The target was Tetratricopeptide repeat domain 37 from Bilateria.

Target sequence: MSSKEVKAALKSARDAIRNKEYKEALKHCKAVLKLEKNNYNAWVFIGVAASELEQPDQAQAAYKKATEIEPEQILAWQVWSQRIGY

Starting minibinder sequence: MSEEEEKKLIEIKKKMVISLIKILFHQAEKKGDKKLFKKVEKIYKKFEKAEKNLNLEIAKKFISKLRKILIEQ

The two are predicted to dock like this:
């Protein structure tokens, strides 16, 4: 039920981004977040859309939220961050 | 734009670049996509060198490149 709605809204958001319909993408992302507040892909798509709309503060905040939702699974990043101190 | 405002915007864009790199490495690892991993790795190496003298134009180019790759996924 809600998982199916989340998947559909995420697809709509991705399609809107590919069509450069960034305000429409944000609308779909908001619908996703109403159903699943910590949805990783929704926050990533918000970051993309906000960045394209020249809203750098909102874009950075959204990207940061995405990285906080899934912080531990980036093995490659752990290697790179140790090399450069991130 | 004032010098202070430009400095703040550069820092925001720097954080955006780092976050985008993290996101793309995560996607490459999750998918087992070695080609994506190598592509992102090359961009990160270039960013590492550019970070010393980062300005708005350079930061914007990195963000645009990383966003295009992200959208292609």
């Amino acid at each position: 039920m809600s998982s199916k709605e989340v998947k559909a809204a995420l697809k709509s958001a991705r399609d809107a981004i590919r069509n450069k319909e960034y305000k429409e993408a944000l609308k779909h992302c908001k619908a996703v977040l109403k159903l699943e507040k910590n949805n990783y892909n929704a926050w990533v798509f918000i970051g993309v859309a906000a960045s394209e709309l020249e809203q750098p503060d909102q874009a950075q905040a959204a990207y940061k939220k995405a990285t906080e939702i899934e912080p531990e699974q980036i093995l490659a990043w752990q290697v790179w961050s140790q090399r450069i101190g991130y | 734009m004032s010098e202070e405002e430009e400095k703040k915007l550069i820092e925001i864009k720097k954080k955006m670049v780092i976050s985008l790199i993290k996101i793309l490495f995560h996607q490459a690892e999750k998918k087992g996509d070695k080609k994506l991993f190598k592509k992102v790795e090359k961009i990160y190496k270039k960013f590492e060198k550019a970070e010393k003298n980062l300005n708005l134009e350079i930061a914007k180019k990195f963000i645009s490149k990383l966003r295009k790759i992200l959208i292609e996924q």

All structures and binding changes described here were computed by structure prediction, and none was measured.

## Step 1: K22Y

K22Y ranked far worse than the starting design. Binder Lys22, in helix 1, had rested against target Trp77, and the tyrosine variant could not be placed reliably on the target. A rigid ring may fit poorly where a flexible chain had lain.

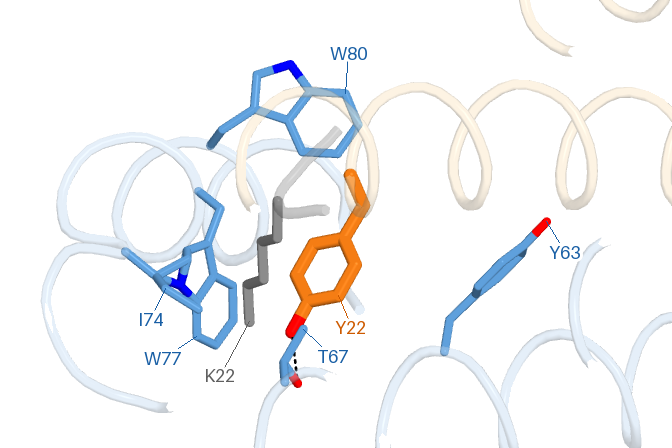
K22Y near target Tyr63, Thr67, Ile74, Trp77 and Trp80, with the old side chain in gray, the new one in orange and target residues in blue. Throughout, dashed lines are the polar contacts of just the one model drawn; only those that persist from model to model count as bonds in the text.

## Step 2: E29K

With E29K, the modelled interaction became weaker. Binder Glu29 in helix 1 had contacted target Leu75, whereas lysine only grazed target Glu72 and Gln73, forming no salt bridge. Binder Phe25 also lost target Trp80, so reduced packing may explain the decline.

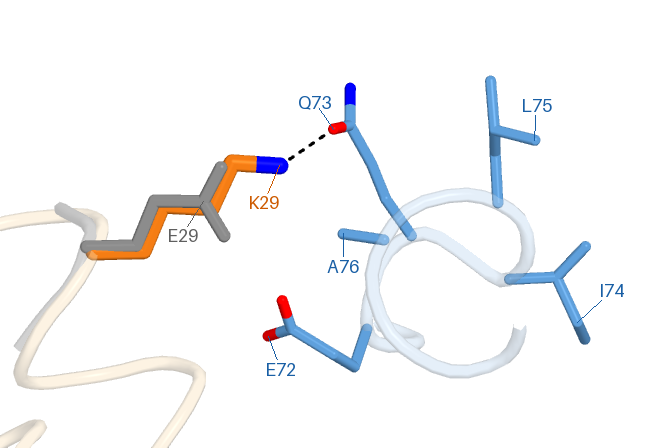
E29K beside target Glu72, Gln73 and Leu75.

## Step 3: K45W

K45W came out behind in the prediction. Binder Lys45 in helix 2 had no consistent partner, and tryptophan reached target Ile84. This added hydrophobic contact did not explain the poorer result.

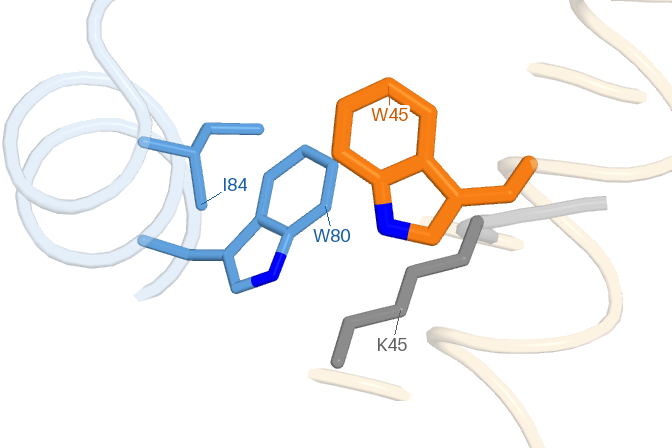
K45W with target Trp80 and Ile84.

## Step 4: H26M

H26M was expected to reduce affinity. Binder His26 in helix 1 had sat against target Tyr40, Glu70 and Gln73; methionine kept only Glu70 and added Ile74. Binder Ser19 gained a hydrogen bond to target Gln60, but binder Met16 lost target Tyr63. Histidine's polar ring probably suited this partly polar patch better.

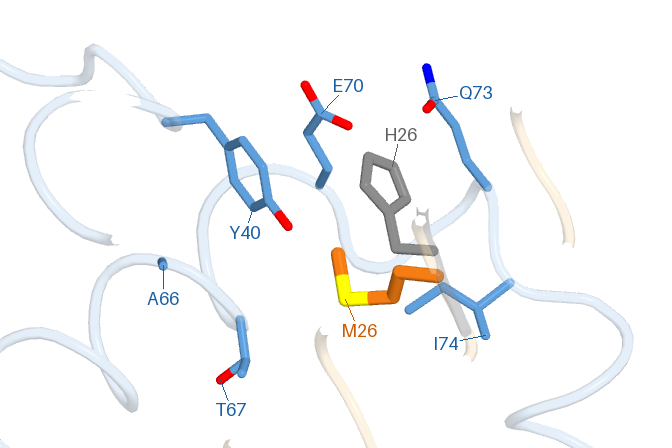
H26M among target Tyr40, Glu70, Gln73 and Ile74.

## Step 5: L9R+Y44E+E72K

L9R+Y44E+E72K ranked far worse, and no dependable binding mode emerged. In the parent sequence, binder Leu9 had contacted target Pro56, binder Tyr44 had covered target Trp77, Trp80 and Ile84, and binder Glu72 had brushed target Arg18. Putting charges on hydrophobic surfaces or lysine near an arginine could each have been costly, but the effects were not separated.

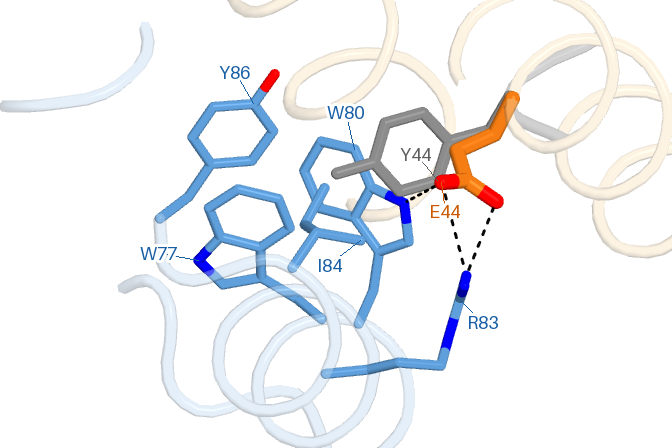
Y44E near target Trp77, Trp80 and Ile84.

## Step 6: L20N

L20N weakened the modelled interaction. Binder Leu20 in helix 1 had lain against target Tyr63, and asparagine kept that contact while adding a hydrogen bond to it. However, the binder shifted: its Lys13 gained a salt bridge to target Glu54, while its Leu9, Lys15 and Met16 lost contacts with target Pro56 or Gln60. The short amide may have reached Tyr63 at the expense of neighbouring packing.

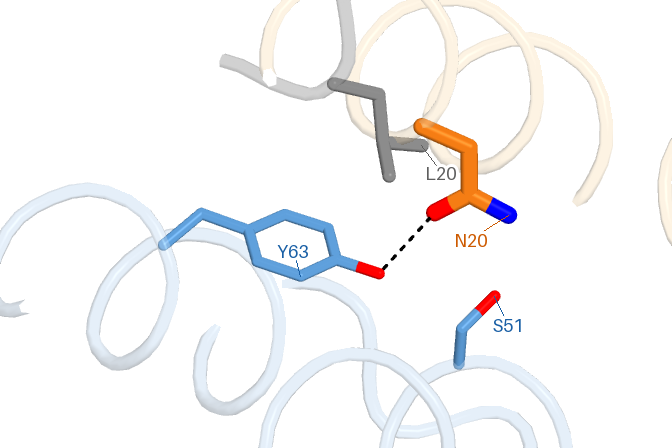
L20N with target Ser51 and Tyr63.

## Step 7: I12H

I12H fell far behind in the prediction. Binder Ile12 in helix 1 had nestled against target Pro56, and with histidine the binder's position became uncertain. The bulkier polar ring was probably a poor match for the small nonpolar proline surface.

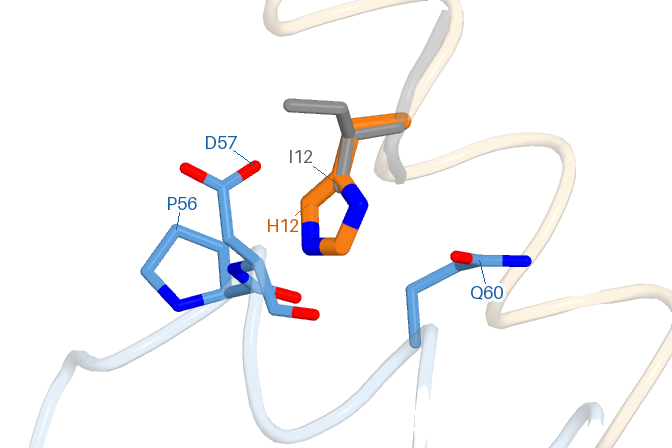
I12H laid onto the earlier design's pose, with target Pro56, Asp57 and Gln60.

## Step 8: R67A

R67A ranked better and became the parent sequence. Binder Arg67 in helix 3 had contacted target Val48, hydrogen-bonded to Ser51 and formed a salt bridge with Glu52; alanine retained only Val48. Meanwhile, binder Ile71 gained a backbone hydrogen bond to target Arg14 and contact with Arg18, and binder Ser19 hydrogen-bonded to target Gln60. Removing the long side chain may have let the helices settle more favorably, outweighing the lost polar bonds.

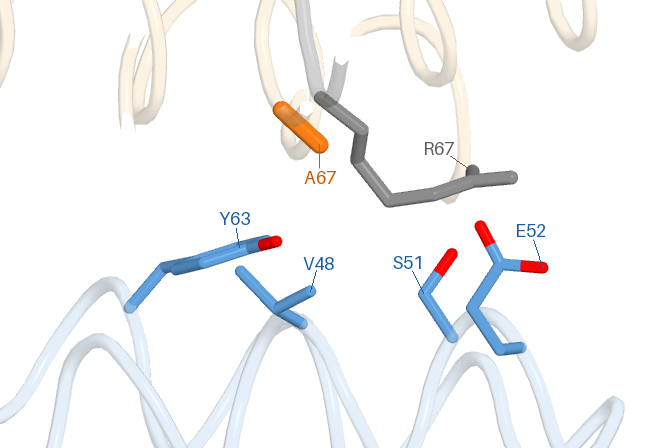
R67A facing target Val48, Ser51 and Glu52.

## Step 9: K22I+H26N+K34E

K22I+H26N+K34E came out behind the new parent sequence in the prediction. Binder position 22 moved from target Trp77 to Val79 and Trp80. Binder His26 had contacted target Tyr40 and hydrogen-bonded to Glu70, whereas asparagine only skimmed Glu70 and nearby residues. Binder Phe37 lost target Trp80, and position 34 had no lasting partner in either form. The changes at 22 and 26 were thus the likelier causes.

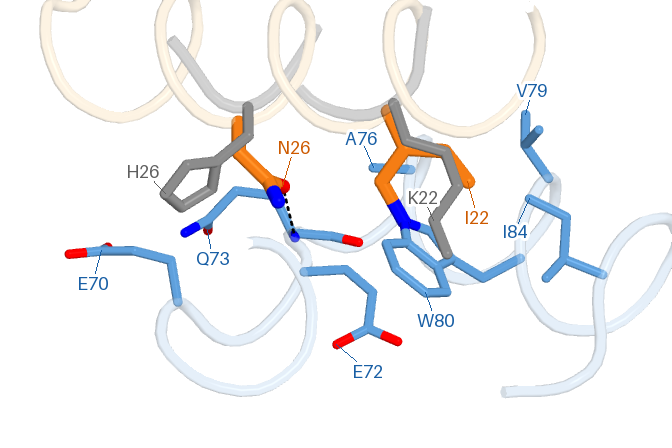
H26N and K22I with target Glu70, Gln73, Val79 and Trp80.

## Step 10: K22M+I23R+H26S

The modelled interaction was much weaker with K22M+I23R+H26S. Binder Met22 kept target Trp77 and added Gln73 and Ala76. Binder Ile23 had lain against target Val44, Tyr63 and Thr67, but arginine turned to Tyr40 and a salt bridge with Glu70, the former partners of binder His26. Ser26 made no sustained contact. The binder shifted, and its Leu9 and Ile12 left target Pro56. Lost hydrophobic anchoring was a plausible cause, although no mutation was isolated.

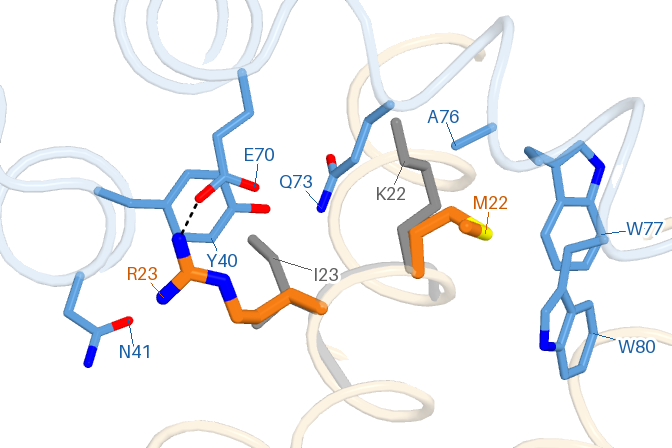
I23R and K22M, with the old binder laid onto the new pose, near target Tyr40, Glu70, Gln73 and Trp77.

## Step 11: K8R+S19N+L20Q

K8R+S19N+L20Q was expected to enhance affinity and was carried forward with R67A as the parent sequence. In binder helix 1, Arg8 formed a salt bridge with target Asp57, where lysine had lacked a regular partner. Asn19 gave up serine's hydrogen bond to target Gln60, kept Tyr63 and added Thr67. Gln20 preserved leucine's contact with Tyr63 and also hydrogen-bonded to it.

Elsewhere, binder Ile12 gained target Gln60 and binder Leu70 gained Tyr63, while binder Met16 and Ile71 lost backbone hydrogen bonds and His26 lost target Tyr40. Glutamine's extra length may have allowed the bond without the shift seen with L20N, but the gain could be credited only to the combination.

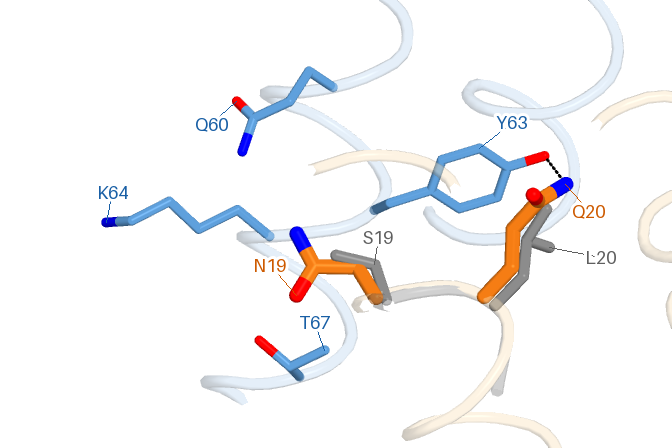
S19N and L20Q around target Gln60, Tyr63 and Thr67.

## Step 12: F25M

F25M ranked about level with the parent sequence and was not retained. Like phenylalanine, methionine at this helix 1 position leaned on target Trp80, which binder Tyr44 now also contacted. A flexible hydrophobic chain apparently served as well as the ring.

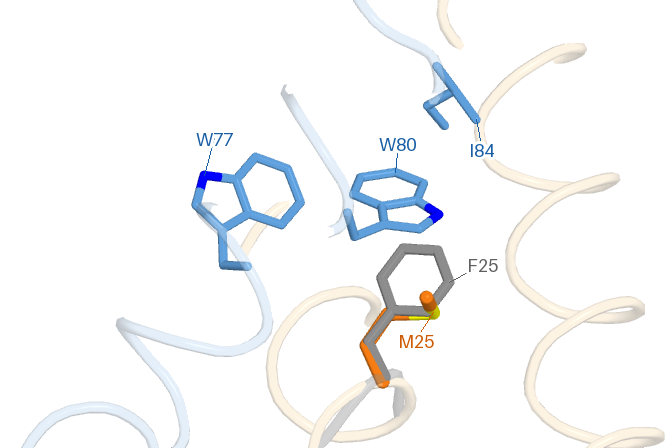
F25M beside target Trp77, Trp80 and Ile84.

## Step 13: K22F

K22F was expected to reduce affinity sharply. Binder Lys22 had contacted target Trp77 and made a backbone hydrogen bond to Gln73, but phenylalanine left the complex without a reliable arrangement. The similar result with tyrosine suggested that the ring itself, with or without a hydroxyl, fitted poorly.

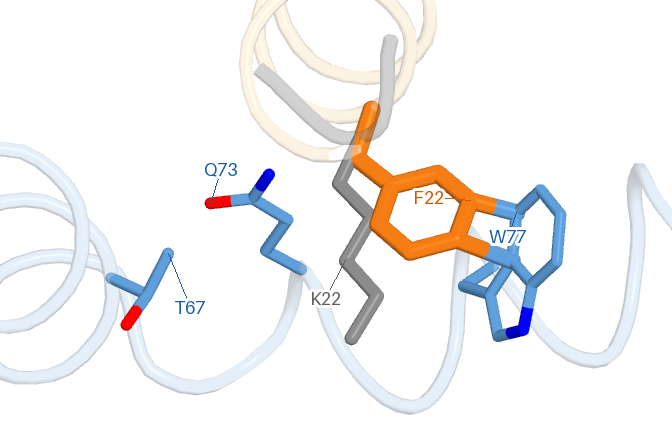
K22F near target Thr67, Gln73 and Trp77.

## Step 14: I12T+N19S+E72D

I12T+N19S+E72D left the modelled interaction essentially unchanged, and the parent sequence stood. Binder Thr12 kept target Pro56 but lost Gln60, its compact branched shape perhaps fitting where histidine had not. Binder Ser19 traded target Thr67 for a hydrogen bond to Gln60, and binder Asp72 preserved glutamate's salt bridge to target Arg18. Small gains and losses may have cancelled.

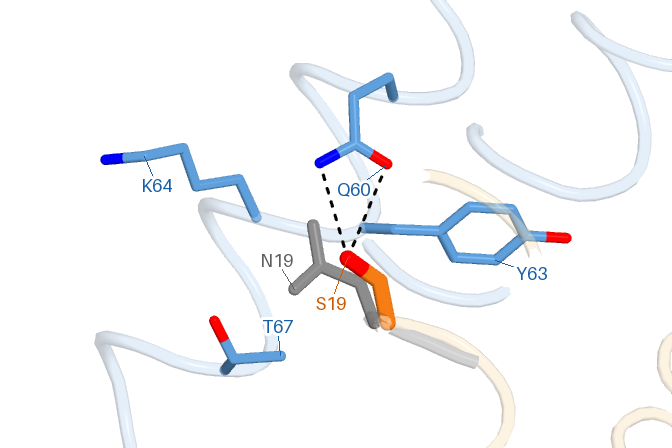
N19S with target Gln60, Tyr63 and Thr67.

## Step 15: F37W

F37W came out roughly even in the prediction and was not adopted. At this position in binder helix 2, phenylalanine and tryptophan both contacted target Trp80, and the larger ring found no new partner.

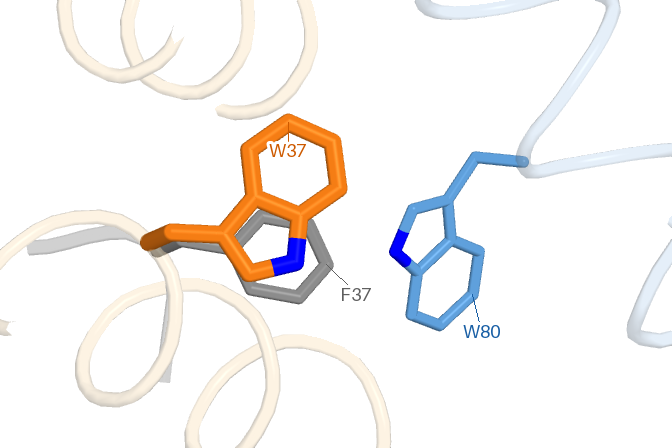
F37W next to target Trp80.

## Step 16: F37E

F37E also ranked about the same, leaving the parent sequence in place. Glutamate largely gave up phenylalanine's contact with target Trp80, while binder Phe25 gained target Ala76. Tolerance of both a large ring and an acid suggested that position 37 contributed little.

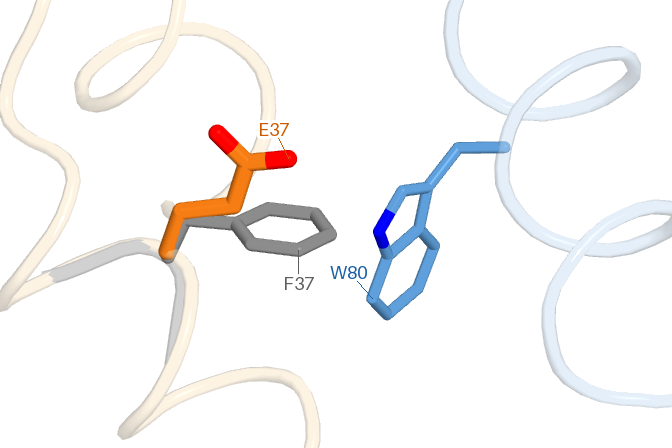
F37E next to target Trp80.

## The resulting design and the target's preferences

The best design, from step 11, carried K8R+S19N+L20Q+R67A. It ranked far better than the start, and its interface was predicted with confidence.

Final sequence: MSEEEEKRLIEIKKKMVINQIKILFHQAEKKGDKKLFKKVEKIYKKFEKAEKNLNLEIAKKFISKLAKILIEQ

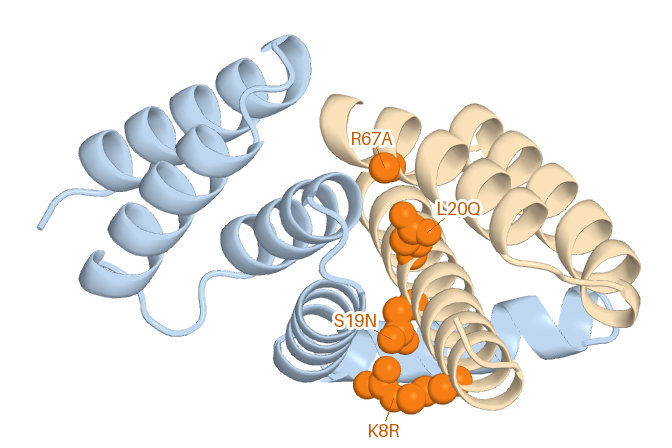
The whole final complex, with the target in pale blue, the binder in pale orange and side chains that differ from the start as orange spheres.

The predictions favored a largely hydrophobic interface with polar bonds around it. Binder Met16, Ile23 and Leu70 surrounded target Tyr63, Leu9 and Ile12 covered target Pro56, Ile71 met target Ile17, Phe45 and Val48, and Tyr44 lay against target Trp77, Ile84 and Tyr86. Most of these roles were inferred from contacts, without individual tests.

Substitutions pointed to a compact branched residue at binder position 12, lysine at 22 beside target Trp77, histidine at 26 facing target Glu70, and a small residue at 67 against target Val48. Arg8 opposite target Asp57 was favored together with Asn19 and Gln20 at target Tyr63. An acid at 72 paired with target Arg18, while position 25 accepted either hydrophobic residue tried and position 37 was permissive.

The predictions argued against aromatic rings at binder position 22, histidine at 12, asparagine at 20, lysine at 29 and tryptophan at 45. Charges at 9, 23 and 44 were disfavored too, though only in combinations. An added hydrogen bond or salt bridge did not ensure a predicted gain, particularly when the surrounding packing was disturbed.